User: The target is a DUF481 domain-containing protein from Verrucomicrobiota.

Target sequence: MKYLAGLGGIFCACSSVAFAEVDSEIPLGIEAVTGLRTDYVHRGFQLAESALDFQLEAEIILSNNNSLSLGFAHLSESGEDFNETWSYLEFSHSFNKHLTSGASFTYRDRNESILQGGFDLGLFTSYSINDVWRWRNELNFDLGVDGVYLNTELEWSQIISNKSFVTIKAGLSWVSEYLERDGLNDFHTRLTYTYALSDQVSFTPFIGSSIQIEDKDADDILYGGLWFEVIF

Starting nanobody: EVQLVESGGGLVQAGGSLRLSCAASGFTFGMFDMDWYRQAPGKQRVVVASITKLGAIEYSNSVKGRFTISRDNAKNTVYLQMNSLKPEDTAVYYCAATRILRHGFLLLYWGQGTQVTVSS

Here is the predicted structure of the unmutated complex.
């Protein structure tokens, strides 16, 4: 019988589930991502320039209709002092093939930044309109800044070849009491192209934008980067 | 290596039944959504039945009430029970495995297909 070990904070949150008898055939998926980017944009705020990131996620199928994800991420700004470490726990419930909803609990530790770290409580829903279009919504209570973030996104994905696909996202966000922002926050986009180097390894160049709406003094942000991803 | 191997196709009279199987290897089967597609000659490949890793099932309107999809994670196999077959069901049937990862990375594997022919 095998449990995910070495992620202390996340495993503490999952320990009551892990104490139940676990069949070795329980589905488990592990994903690791590393990459670099020109800018780190979080909820319409530029927090860093020229950064490296690492992410690790495990997903466990708990039962029909229910899954649990645990994640860890670290981001470091090159040549500057900014860094962020965050971990999360996410529960998902599938109502049917099209509709999934869930809740998340995240902790972010940032060194001094305009956006203070802390706990973040989230709710999300994802609706698969068809094979290529998806509508995603999220609502977050950011306890680090005592603010609320609401986001809606439309995603289009198209397979280009047996080894590659393109994804385009566009979305709008709203905030309440989020570092002196209140109202319609940004319009944001991301274009990704993913190429499979093997059955388990891929890379994904990306570009994206955040167009500021509420904070008219903030600059619009255009960013790009590259992710390498390994699954287990 | 990843493999999806369909079996159970063949020739059957209208009104008859067939059971398709798709045996998977080379990936963690329980983490993938499974679909059955079909492709008639000269037509686009279309989904007929889907079952997610969380067990949610959906059918195309053309097969609802006649086809049943199921999966057995212990055997790494997805099934399509096809009842009350019609000549319009004649096609090559494909098994597909899909996994969408958090960063939008899509994994998609296809089987080679199995021919189903429904006569008269």

All structures and changes in binding here are computed predictions, unconfirmed by measurement. What does M31K do to the binder?

Expert: M31K ranks far lower than the start, which remains our reference. In CDR1, M31 nestles against target P27, L28, G29, E59 and I61. With lysine, the complex cannot be modelled reliably, perhaps because this patch needs a nonpolar side chain.

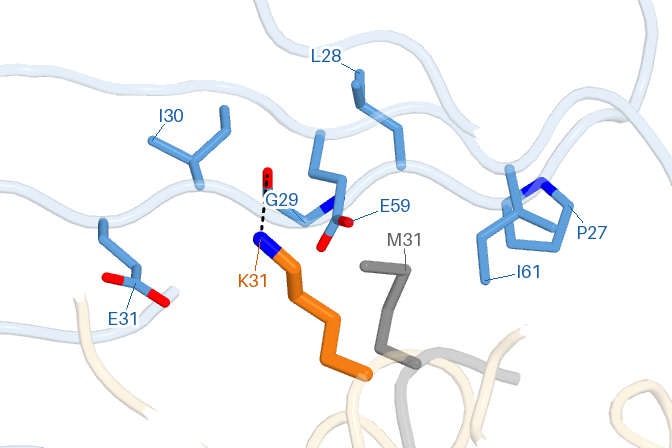
M31K, with the old side chain gray, the new one orange and target residues, including P27, L28, E59 and I61, blue. Dashes in these pictures mark polar contacts in a single prediction; some don't hold up in repeat predictions, and the text doesn't count them.

User: What about L101G in CDR3?

Expert: L101G is superior by the score and becomes the reference. Leucine rests against target E31 and E229, while glycine only grazes E31. The binder shifts, bringing its R99 against target I231 and its L106 against target E229. Removing a greasy side chain from acidic surroundings may let the loop settle better.

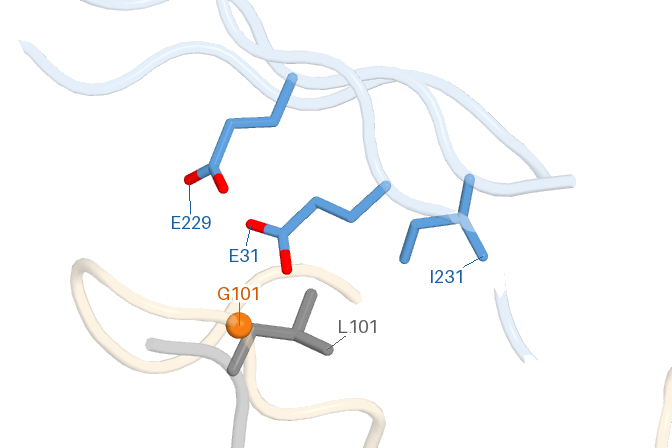
L101G beside target E31, E229 and I231.

User: How does R102S fare on that background?

Expert: R102S ranks about level, so the reference keeps arginine. This CDR3 residue forms a salt bridge with target E57 and a hydrogen bond to target Y88. Serine loses both, but keeps a backbone hydrogen bond to target E31 and adds one from its side chain. New contacts in the shifted pose may offset the losses.

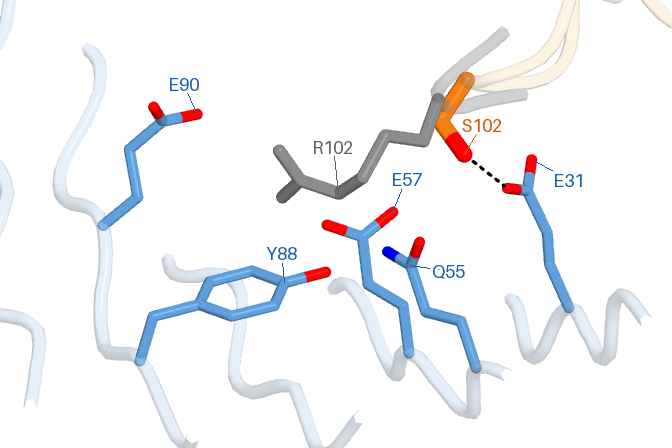
R102S with target E31, E57 and Y88.

User: And K53N in CDR2?

Expert: K53N brings a predicted loss and is set aside. Lysine pairs with target E59 and lies along target I61. The shorter, neutral asparagine loses the salt bridge and hardly reaches I61, which probably explains the drop.

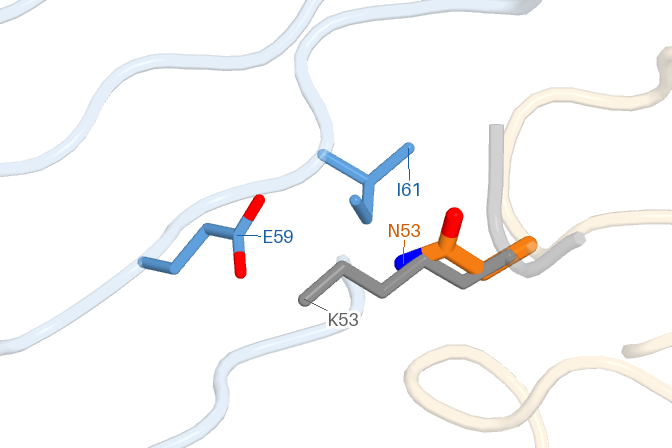
K53N near target E59 and I61.

User: What happens with H103Y?

Expert: H103Y leaves the ranking essentially unchanged and is not kept. Either ring at this CDR3 position contacts target V33 and W227. Tyrosine trades contact with target E229 for a hydrogen bond to target Q55, apparently an even exchange.

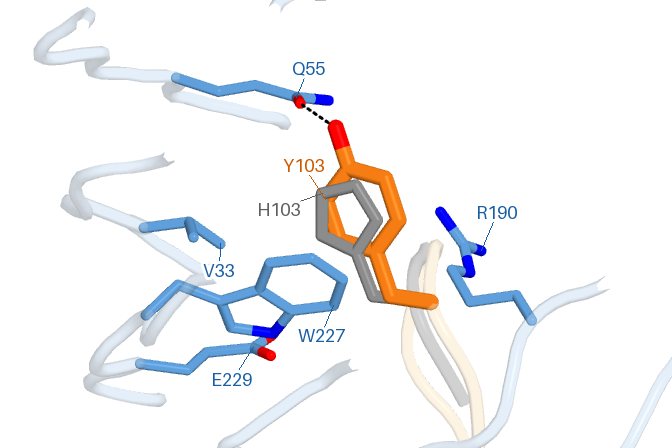
H103Y among target V33, Q55, W227 and E229.

User: How does R99F compare?

Expert: R99F roughly ties with the reference, which stays. The pose moves, but phenylalanine leans on target I231 as the CDR3 arginine does. That suggests positive charge is dispensable for this contact.

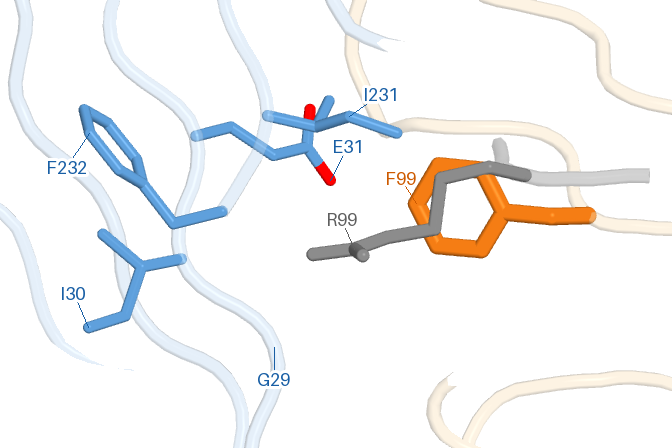
R99F with target E31, I231 and F232.

User: What does A56S do?

Expert: A56S gives no clear predicted change and is left out. In CDR2, alanine only skims target S94, N96 and K97. Serine hydrogen-bonds to S94 and the N96 backbone and sits against K97. Meanwhile, CDR3 loses contacts with target V33 and N162, possibly cancelling any benefit.

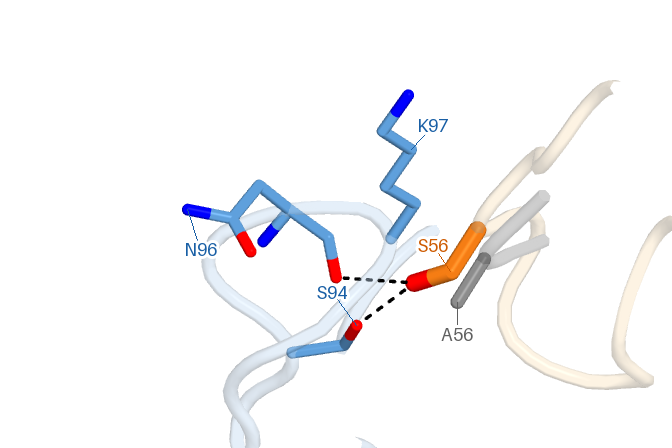
A56S beside target S94, N96 and K97.

User: And L106E in CDR3?

Expert: L106E is inferior by the score, so leucine stays. It contacts target E229 and I231, whereas glutamate meets target F165 in an altered pose. Binder L107 also loses touch with target D199. A negative charge may be unwelcome near E229, and it would be a poor partner for the nonpolar I231.

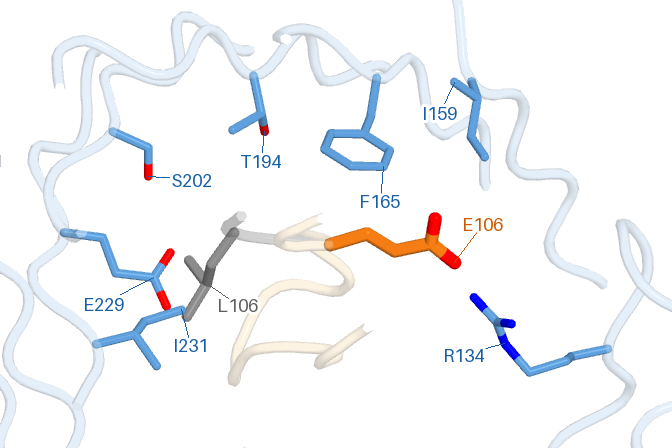
L106E with target F165, E229 and I231.

User: What about I57N?

Expert: The I57N design ranks about the same and is not carried forward. Both side chains at this CDR2 position merely brush target K97, so the chemistry here probably matters little to the interface.

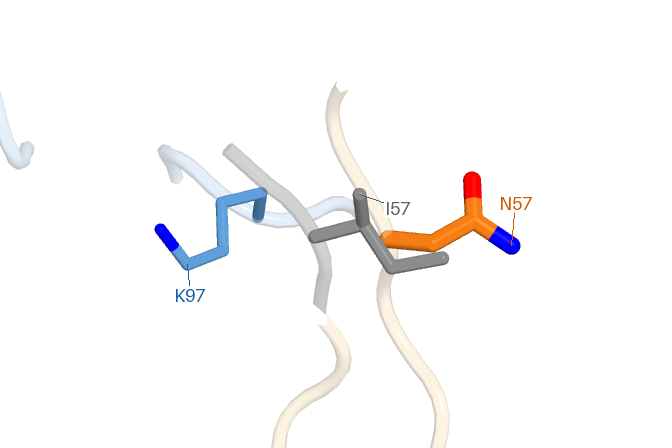
I57N near target K97.

User: How does M31N fare?

Expert: M31N produces a large predicted loss and is dropped. Methionine's fit against target P27, L28, G29, E59 and I61 gives way to a complex too uncertain to interpret. Charged and neutral polar replacements both do badly, supporting the idea that this site needs hydrophobic packing.

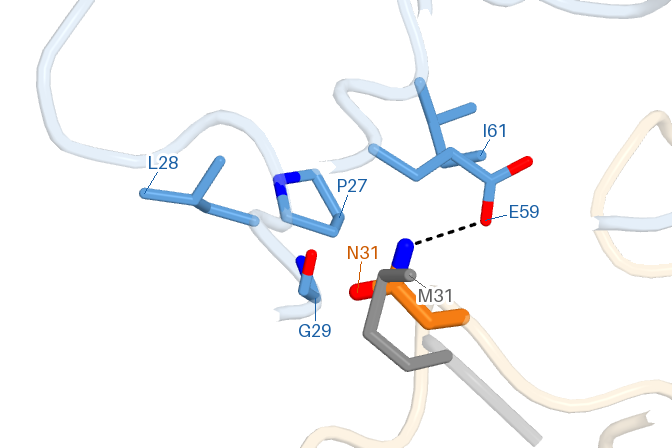
M31N with target P27, L28, G29, E59 and I61.

User: What happens with R99Q?

Expert: R99Q ranks lower, leaving the reference in place. Arginine's contact with target I231 dwindles with glutamine, and the binder moves so that its E58 approaches the similarly charged target D131. Either effect could contribute.

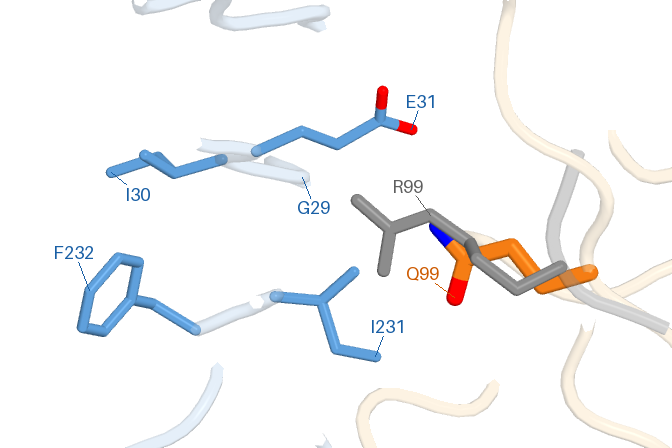
R99Q beside target E31, I231 and F232.

User: And R99L?

Expert: By the score, R99L is inferior too, and arginine is retained. Leucine still lies against target I231, so that contact does not explain the result. Arginine and phenylalanine both outrank glutamine and leucine, hinting that a large side chain with a flat end suits this position.

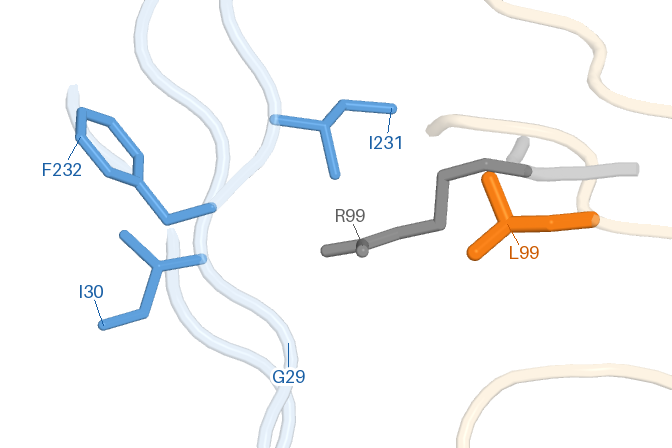
R99L with target I30, I231 and F232.

User: How does H103T compare?

Expert: H103T yields a predicted gain, making L101G+H103T the reference. Threonine keeps histidine's contacts with target V33 and W227. It adds side-chain hydrogen bonds to target T204 and E229, and backbone ones to target T194 and E229. As the pose adjusts, binder S50 also bonds to target K97. A small hydroxyl-bearing residue may let CDR3 approach the target's strands more closely than histidine or tyrosine allows.

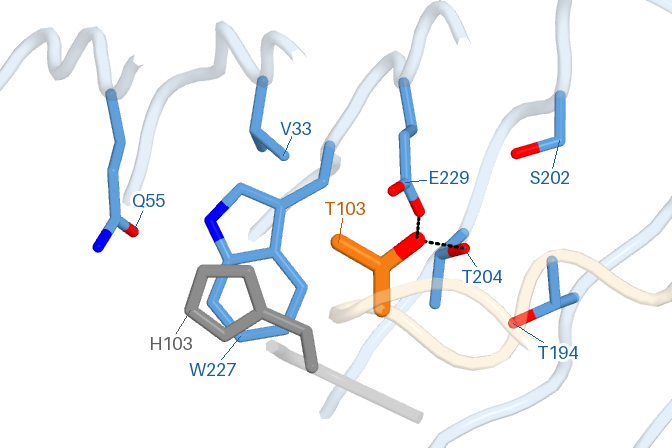
H103T among target V33, T194, T204, W227 and E229.

User: What does K53S do on this background?

Expert: K53S ranks far lower and is discarded. Like asparagine, serine gives up the salt bridge to target E59 and most of the contact with target I61. Both substitutions point to a need for lysine's charge and reach, although they do not separate the two.

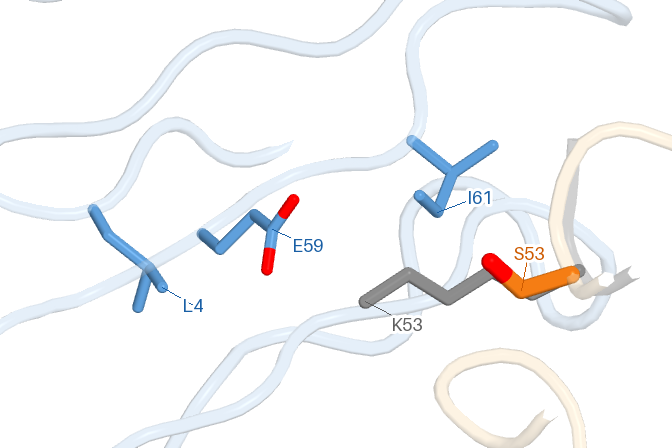
K53S near target E59 and I61.

User: What about L54F in CDR2?

Expert: L54F is far inferior by the score, so leucine remains. It fits against target I61, N65, N66 and S94, with a hydrogen bond between its backbone and that of N65. Phenylalanine additionally touches target N64 and S67 but loses that bond. The binder shifts, and its T103 loses the backbone bond to target T194. The ring may be too bulky to fit without disturbing the wider interface.

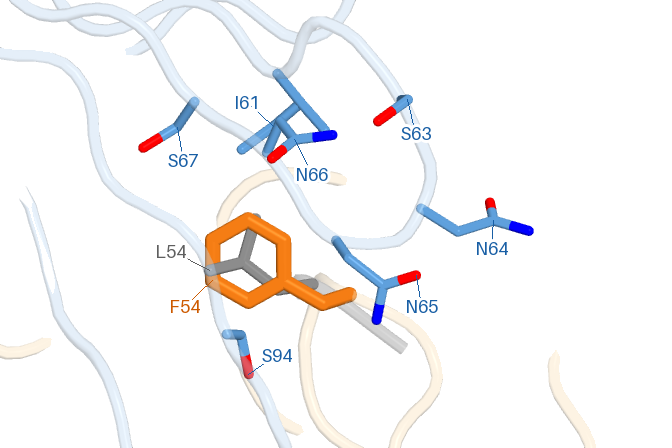
L54F with target I61, N64, N65, N66, S67 and S94.

User: And T28N in CDR1?

Expert: T28N ranks higher and joins the reference. Threonine scarcely meets target L28, whereas asparagine hydrogen-bonds to its backbone, probably helped by the amide's longer reach. Binder R99 also exchanges a salt bridge with target E31 for contact with target I231 and a hydrogen bond to the backbone of target F232.

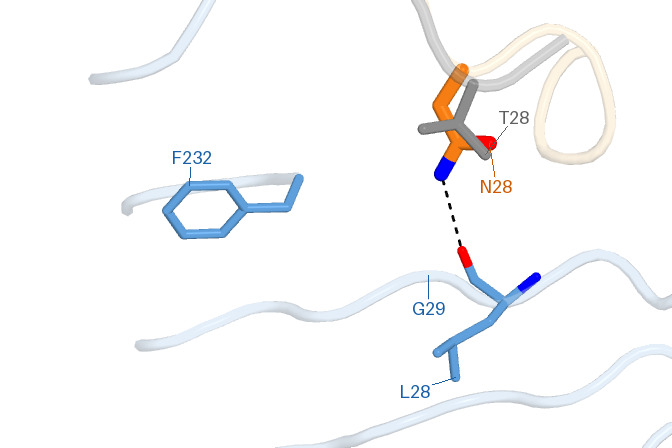
T28N beside target L28, G29 and F232.

User: Which design ranks highest overall?

Expert: T28N+L101G+H103T ranks highest, far above the start, and its interface is predicted with confidence.

Its sequence: EVQLVESGGGLVQAGGSLRLSCAASGFNFGMFDMDWYRQAPGKQRVVVASITKLGAIEYSNSVKGRFTISRDNAKNTVYLQMNSLKPEDTAVYYCAATRIGRTGFLLLYWGQGTQVTVSS

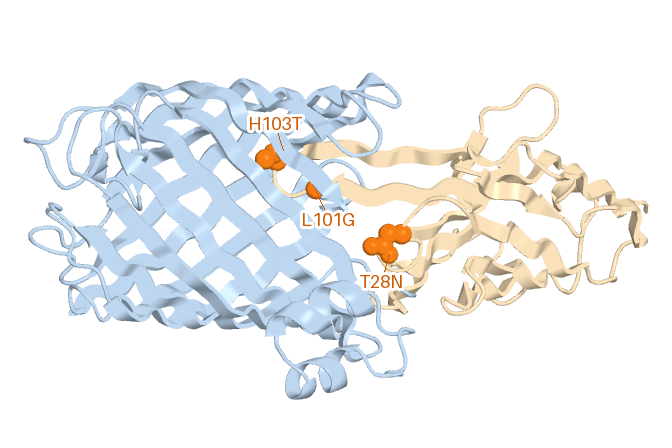
The whole complex, with the target pale blue, the binder pale orange and the side chains changed by T28N+L101G+H103T as orange spheres.

User: What does this target want from a binder?

Expert: In CDR1, the predictions favor hydrophobic M31 against the target patch around P27 and I61, and an amide at 28 that reaches the target backbone. In CDR2, they favor long, positive K53 opposite target E59, and leucine at 54. In CDR3, they favor glycine at 101 and a small hydrogen-bonding threonine at 103, near target T204 and E229. Leucine is preferred to glutamate at binder position 106, and arginine or phenylalanine suits 99. The binder tolerates A56S, I57N and R102S without a predicted gain.

The predictions argue against polar residues at binder position 31, short neutral ones at 53, a bulky ring at 54, glutamine or leucine at 99, and a negative charge at 106.